Exposed hydrophobic side chains on a protein surface offer a binder something to cover, but the charged groups and open backbone among them must also find suitable partners or remain in water. Small ribosomal subunit protein bS6 from Chlamydiota posed this problem at a site made of strands, a neighboring helix and a loop near its C-terminus. Every structure and outcome described here was computed, and none rests on a binding measurement.

Target sequence: MKKKTGQLYEGAYVFSVTLSEDARRKALEKVTSGITNYGGEVLKIHDQGRKKLAYTIRGAREGYYYFIYFTVAPEAIAELWREYHLNEDLLRFMTLKASAVKEVLEFATLPE

Starting minibinder, 69 residues: QSDKEKLDEKIQEEIKKAEPYLKDDDPYIPHAINVKFKDSKGKEYTYRVYFQKDKNGKWEVLLLLAEKQ

In the starting model, the binder's third strand and the loop after it, positions 62 to 68, ran across the target's sheet and along its C-terminal loop. Binder R48 and Y50 met target E10, while a binder loop at positions 28 to 30 reached the sheet and the helix. Each variant carried one binder mutation and was compared with the running best, initially this starting design.

The mutation L65→H was predicted to be tolerated. Leucine had lain against the target's aromatic Y65, F67 and F107, whereas histidine only grazed Y65. Binder Y50 also lost its hydrogen bond to target E10, and binder D8 gained contact with target Y55. The contacts did not explain why these losses cost so little. With no gain, leucine stayed.

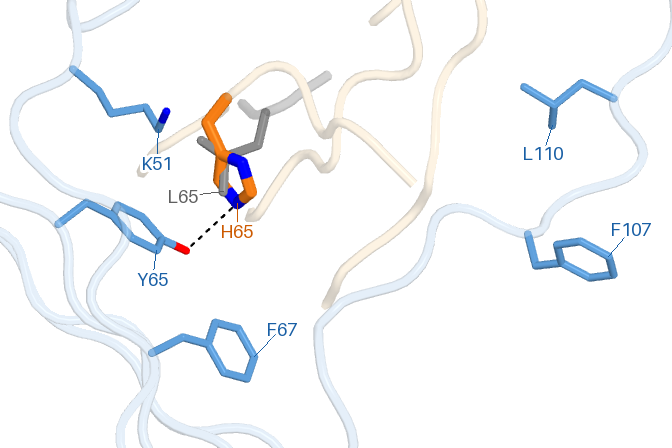
L65→H beside target Y65, F67 and F107, with the old side chain in gray, the new one in orange and target residues in blue. Throughout, dashed lines are the polar contacts of just the one model drawn; some don't hold up in repeat predictions, and the text doesn't count them.

L62→M came out level with the running best in the prediction. Methionine kept leucine's backbone hydrogen bond to target R92 and its packing against R92 and M94, and binder L63 now touched R92 too. A flexible hydrophobic side chain of similar size apparently did the same job, and it was not adopted.

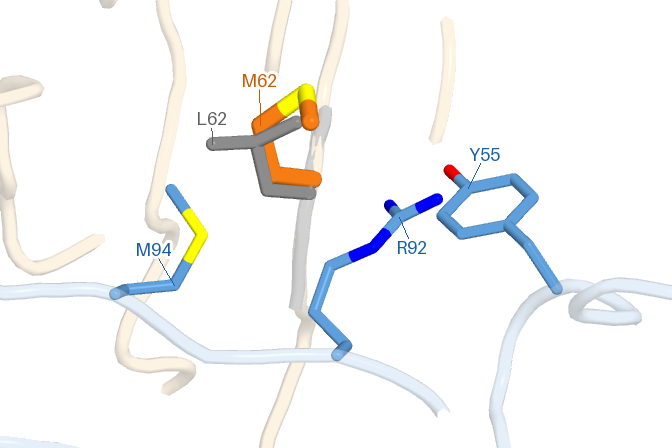
L62→M with target Y55, R92 and M94.

At the same position, L62→I was expected neither to help nor to hurt. Isoleucine still covered target R92 and M94, but the backbone hydrogen bond to R92 disappeared, perhaps because branching next to the backbone shifted the strand. That bond seemed dispensable while the packing held. Leucine remained.

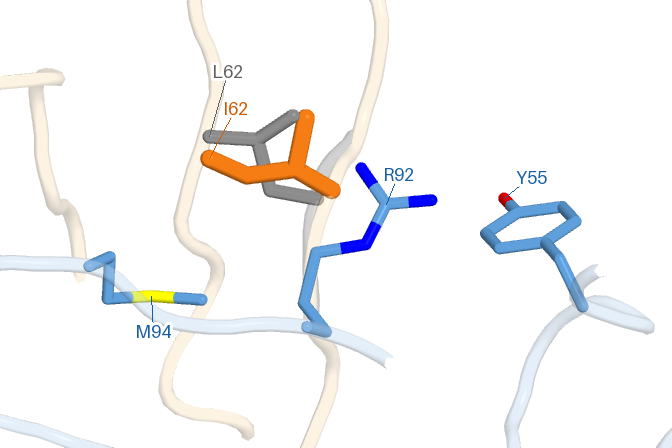
L62→I with target Y55, R92 and M94.

The variant I29→K came out behind in the prediction and was dropped. Isoleucine had rested on target Y9, L96 and K97. With lysine, the binder could not be placed reliably, so no new contacts could be read. A positive charge on a largely nonpolar patch beside target K97 was a plausible cause.

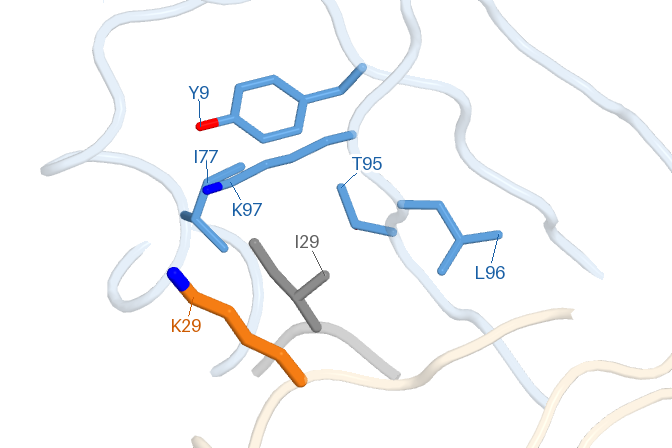
I29→K laid onto the earlier design's pose, near target Y9, L96 and K97.

For E67→Q, the prediction was essentially unchanged. Glutamine leaned on target F107 as glutamate had, and binder R48 no longer sat close to the like charge of target K102. Neither that separation nor the removal of glutamate's charge brought an evident benefit, and the starting design remained the running best.

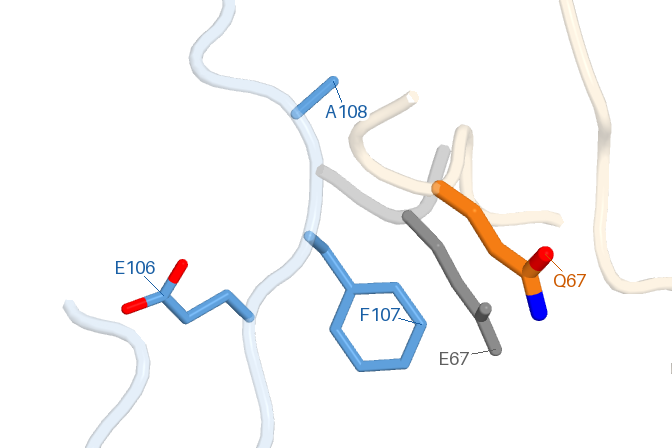
E67→Q alongside target E106, F107 and A108.

In the binder loop facing the helix, Y28→L was predicted to be tolerated. Leucine took over tyrosine's contacts with target A78 and W81, suggesting that nonpolar surface sufficed here without an aromatic ring. It was not carried forward.

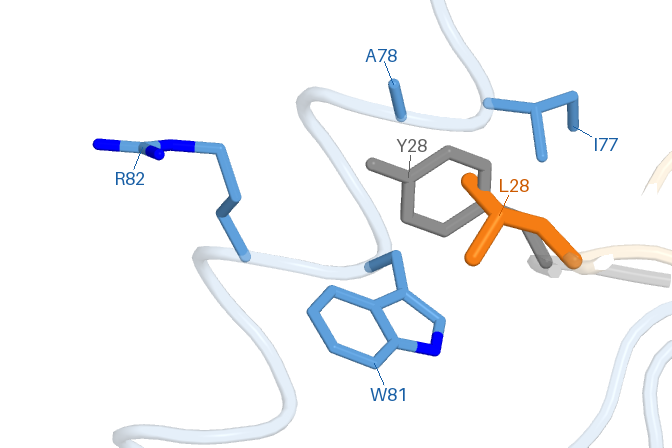
Y28→L next to target A78, W81 and R82.

Y28→F likewise came out neither ahead nor behind in the prediction. Phenylalanine is tyrosine without the hydroxyl, and it met the same target residues, A78 and W81. The hydroxyl therefore seemed to contribute little, but removing it gained nothing and tyrosine was retained.

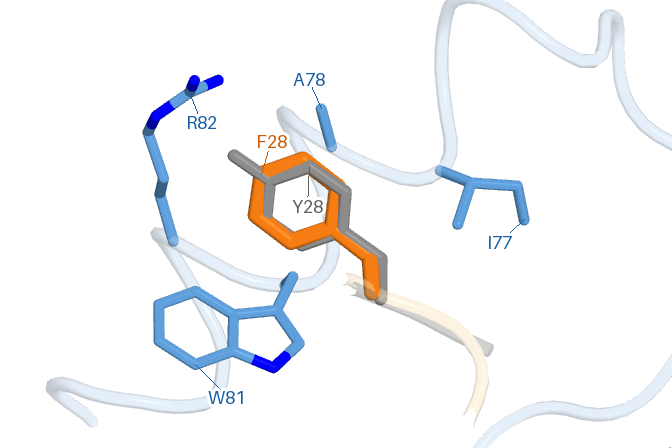
Y28→F next to target A78, W81 and R82.

The mutation E67→F was expected to help, and this variant became the running best. The partner was still target F107, now met by an aromatic ring. Since glutamine had changed little, the gain probably came from the larger nonpolar surface rather than simply from losing a charge. Binder K68 gave up its packing on target F107 and A108. Binder L63 reached target R92 and binder R48 moved away from target K102, but each shift had appeared before without benefit.

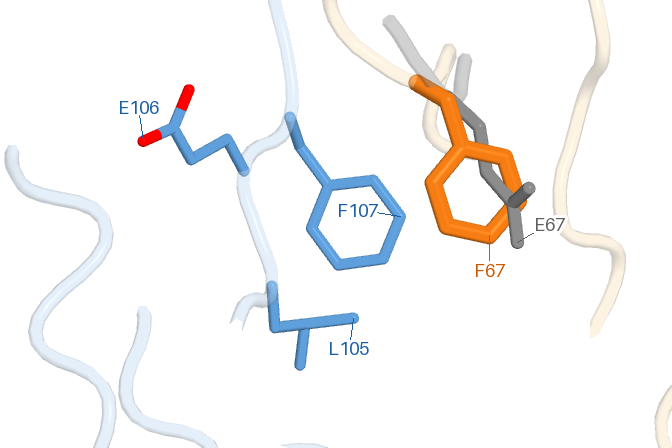
E67→F with target L105, E106 and F107.

K68→Q was predicted to be severely damaging and was discarded. Lysine had packed against target E106 and formed a backbone-to-backbone hydrogen bond with it, and glutamine kept only the packing. Binder R48, Y50 and L63 also lost contact with target F107, F67 and V14, respectively, which a new hydrogen bond from binder Y28 to target R82 did not offset. Lysine's positive charge may have helped hold this segment near the acidic E106, although no salt bridge had been modelled between them.

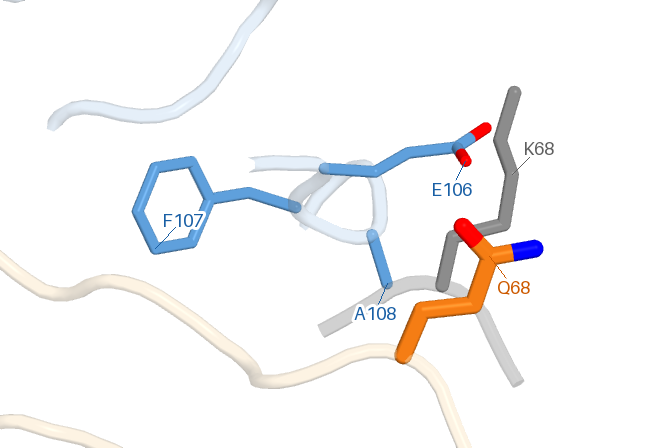
K68→Q with target E106, F107 and A108.

A66→E was expected to hurt, so alanine stayed. Glutamate preserved the backbone hydrogen bond with target A108 and added packing on that residue, while binder A32 and K68 gained contact with target L96 and F107. However, binder Y45 and Y47 came away from target P111 and L110, and binder I29 from L96. A carboxylate, which is costly to strip of water, may have been a poor neighbor for this nonpolar stretch of the target's loop.

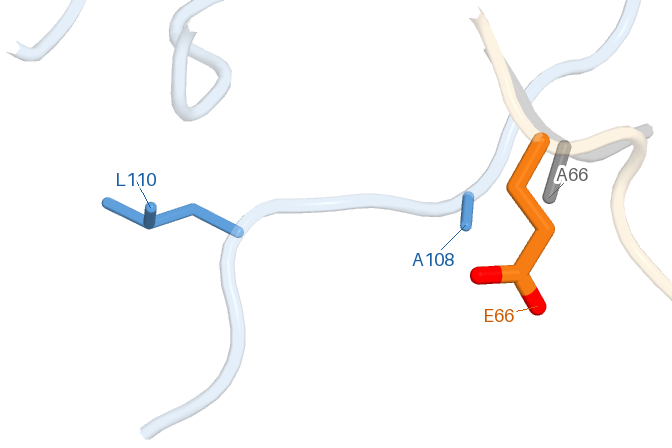
A66→E near target A108 and L110.

The variant L62→W came out far behind in the prediction and was rejected. Tryptophan touched target A12 and F93 as well as R92 and M94, but the backbone hydrogen bond to R92 vanished. Binder Y50 gained packing on target E10, while binder L63 lost its hold on target V14, R92 and M94. Isoleucine had lost the same hydrogen bond harmlessly, so the likelier cause was the bulky ring prying its neighbor off the sheet. A side chain can gain contacts at the expense of the interface around it.

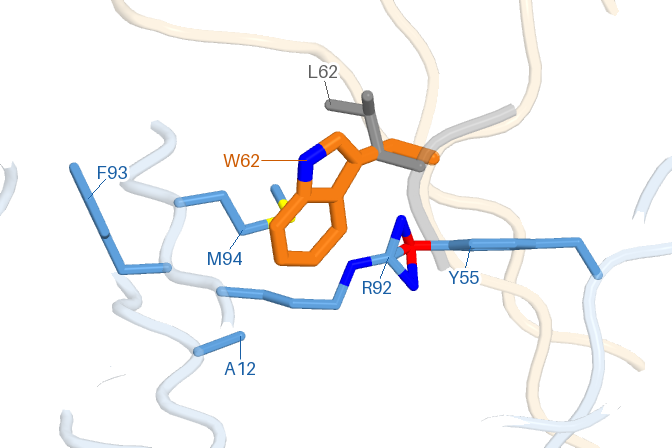
L62→W among target A12, R92, F93 and M94.

A66→P was predicted to be advantageous and joined F67 in the running best. Proline kept alanine's backbone hydrogen bond with target A108, presumably through its carbonyl, since proline has no amide hydrogen to donate. Its ring added packing on target A108, T109 and L110, although binder Y47 lost contact with L110. Unlike glutamate, it offered compact nonpolar surface, and it may also have stiffened the end of the strand in a suitable shape.

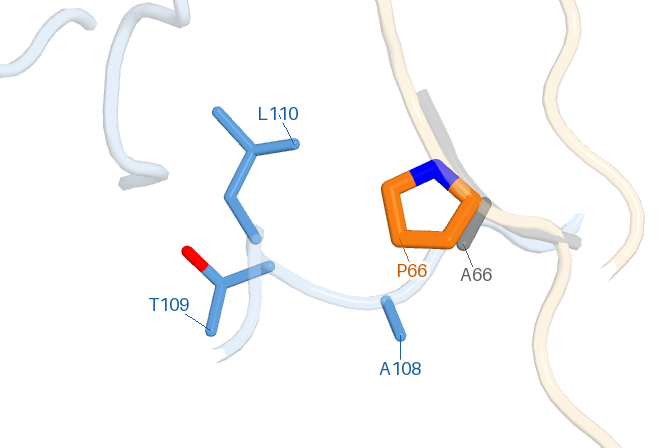
A66→P against target A108, T109 and L110.

P30→A came out ahead in the prediction and was carried into the running best. Alanine retained proline's contacts with target M94 and L96 and added a backbone-to-backbone hydrogen bond with T95. Binder I29 shifted from target L96 and K97 onto Y9 and T95. Replacing proline restores an amide hydrogen and frees the backbone, either of which could have let the loop pair with the target strand. The value of a proline thus appeared to depend on what the backbone had to do at each position.

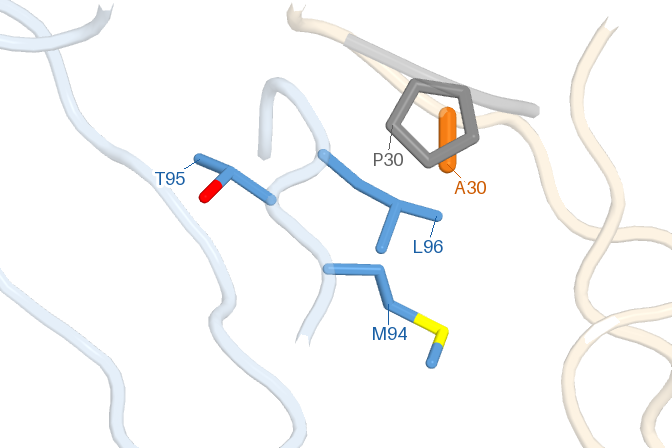
P30→A with target M94, T95 and L96.

The charge reversal E9→K, in the binder's first helix, was predicted to be tolerated. Neither side chain had a lasting contact with the target, which fitted the lack of effect. Binder R48 again approached target K102 without an evident penalty. The running best kept glutamate.

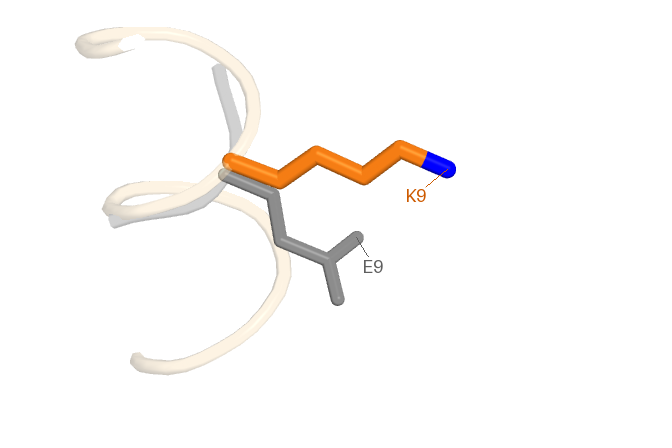
E9→K, with no target residue close enough to be drawn.

V61→E left the prediction about where it was. Valine had packed against target Y55, and with glutamate that contact gave way to a hydrogen bond involving the backbone. Exchanging a nonpolar contact for a polar one seemed a roughly even trade, and valine stayed.

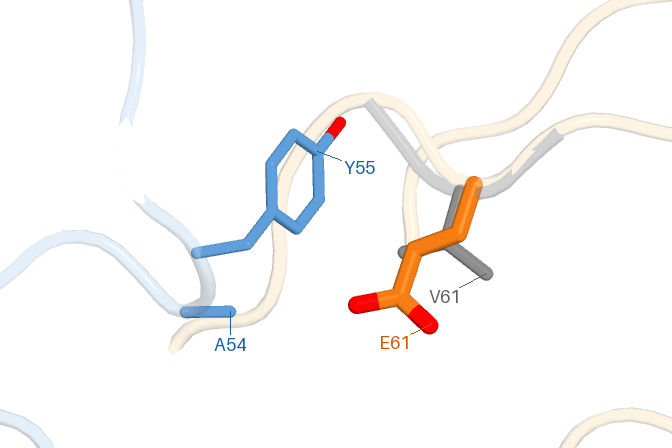
V61→E beside target A54 and Y55.

A32→D was expected to make little difference. Alanine had only brushed target L96. Aspartate packed against it but brought a negative charge near target E10, while binder R48 lost its salt bridge to E10 and binder A30 its contact with L96. These changes looked unfavorable on balance, and the contacts did not account for the even result. The mutation was not kept.

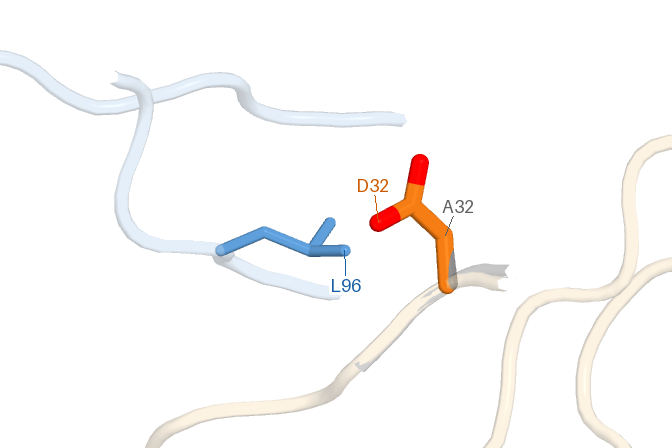
A32→D near target L96.

I29→K, now made in the design carrying A30, P66 and F67, was predicted to be damaging. Isoleucine had been resting on target Y9 and T95. Lysine left both and lay against target K97, putting positive charges together, and binder A30 lost contact with target L96. This supported the earlier inference that the position suited a hydrophobic side chain better than a cation, and isoleucine was retained.

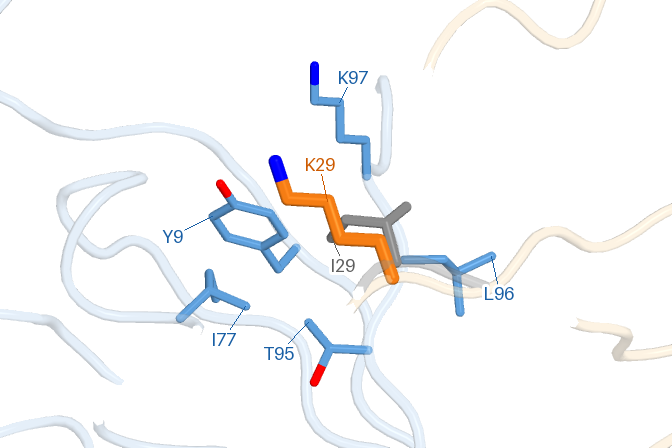
I29→K near target Y9, T95, L96 and K97.

The best design overall combined E67→F, A66→P and P30→A. It came out far ahead of the starting design in the prediction, with a confidently modelled interface.

Final sequence: QSDKEKLDEKIQEEIKKAEPYLKDDDPYIAHAINVKFKDSKGKEYTYRVYFQKDKNGKWEVLLLLPFKQ

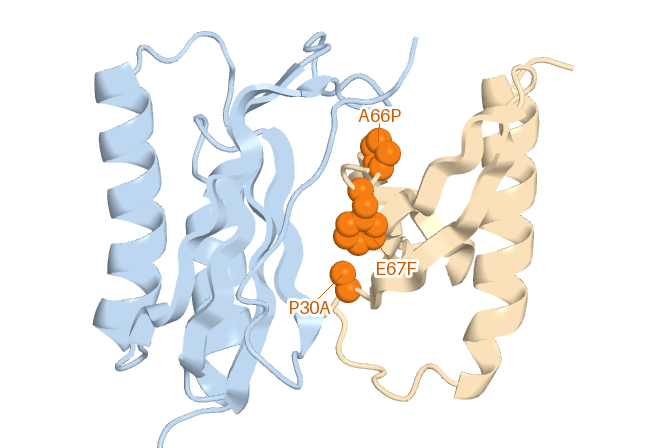
The final complex, with the target in pale blue, the binder in pale orange and the side chains that differ from the start as orange spheres.

Against this target, the predictions favored nonpolar packing combined with backbone hydrogen bonds. Along the target's C-terminal loop, they favored proline at binder position 66 against A108 to L110, phenylalanine at 67 against F107, and lysine at 68 beside E106. At the target's T95 strand, they favored hydrophobic isoleucine at binder position 29 and alanine at 30, whose backbone could pair with T95.

Across the sheet, binder position 62 suited a medium-sized hydrophobic side chain that left L63 seated on target V14, Y65 and M94. Binder L65 covered the target's aromatic cluster, and binder R48 and Y50 engaged target E10, though variants that weakened these contacts were tolerated. Binder position 28 accepted tyrosine, phenylalanine or leucine against target A78 and W81, and positions 9, 32 and 61 accepted the charged residues tried. The predictions argued against lysine at binder position 29, glutamate at 66, glutamine in place of K68, and the bulk of tryptophan at 62.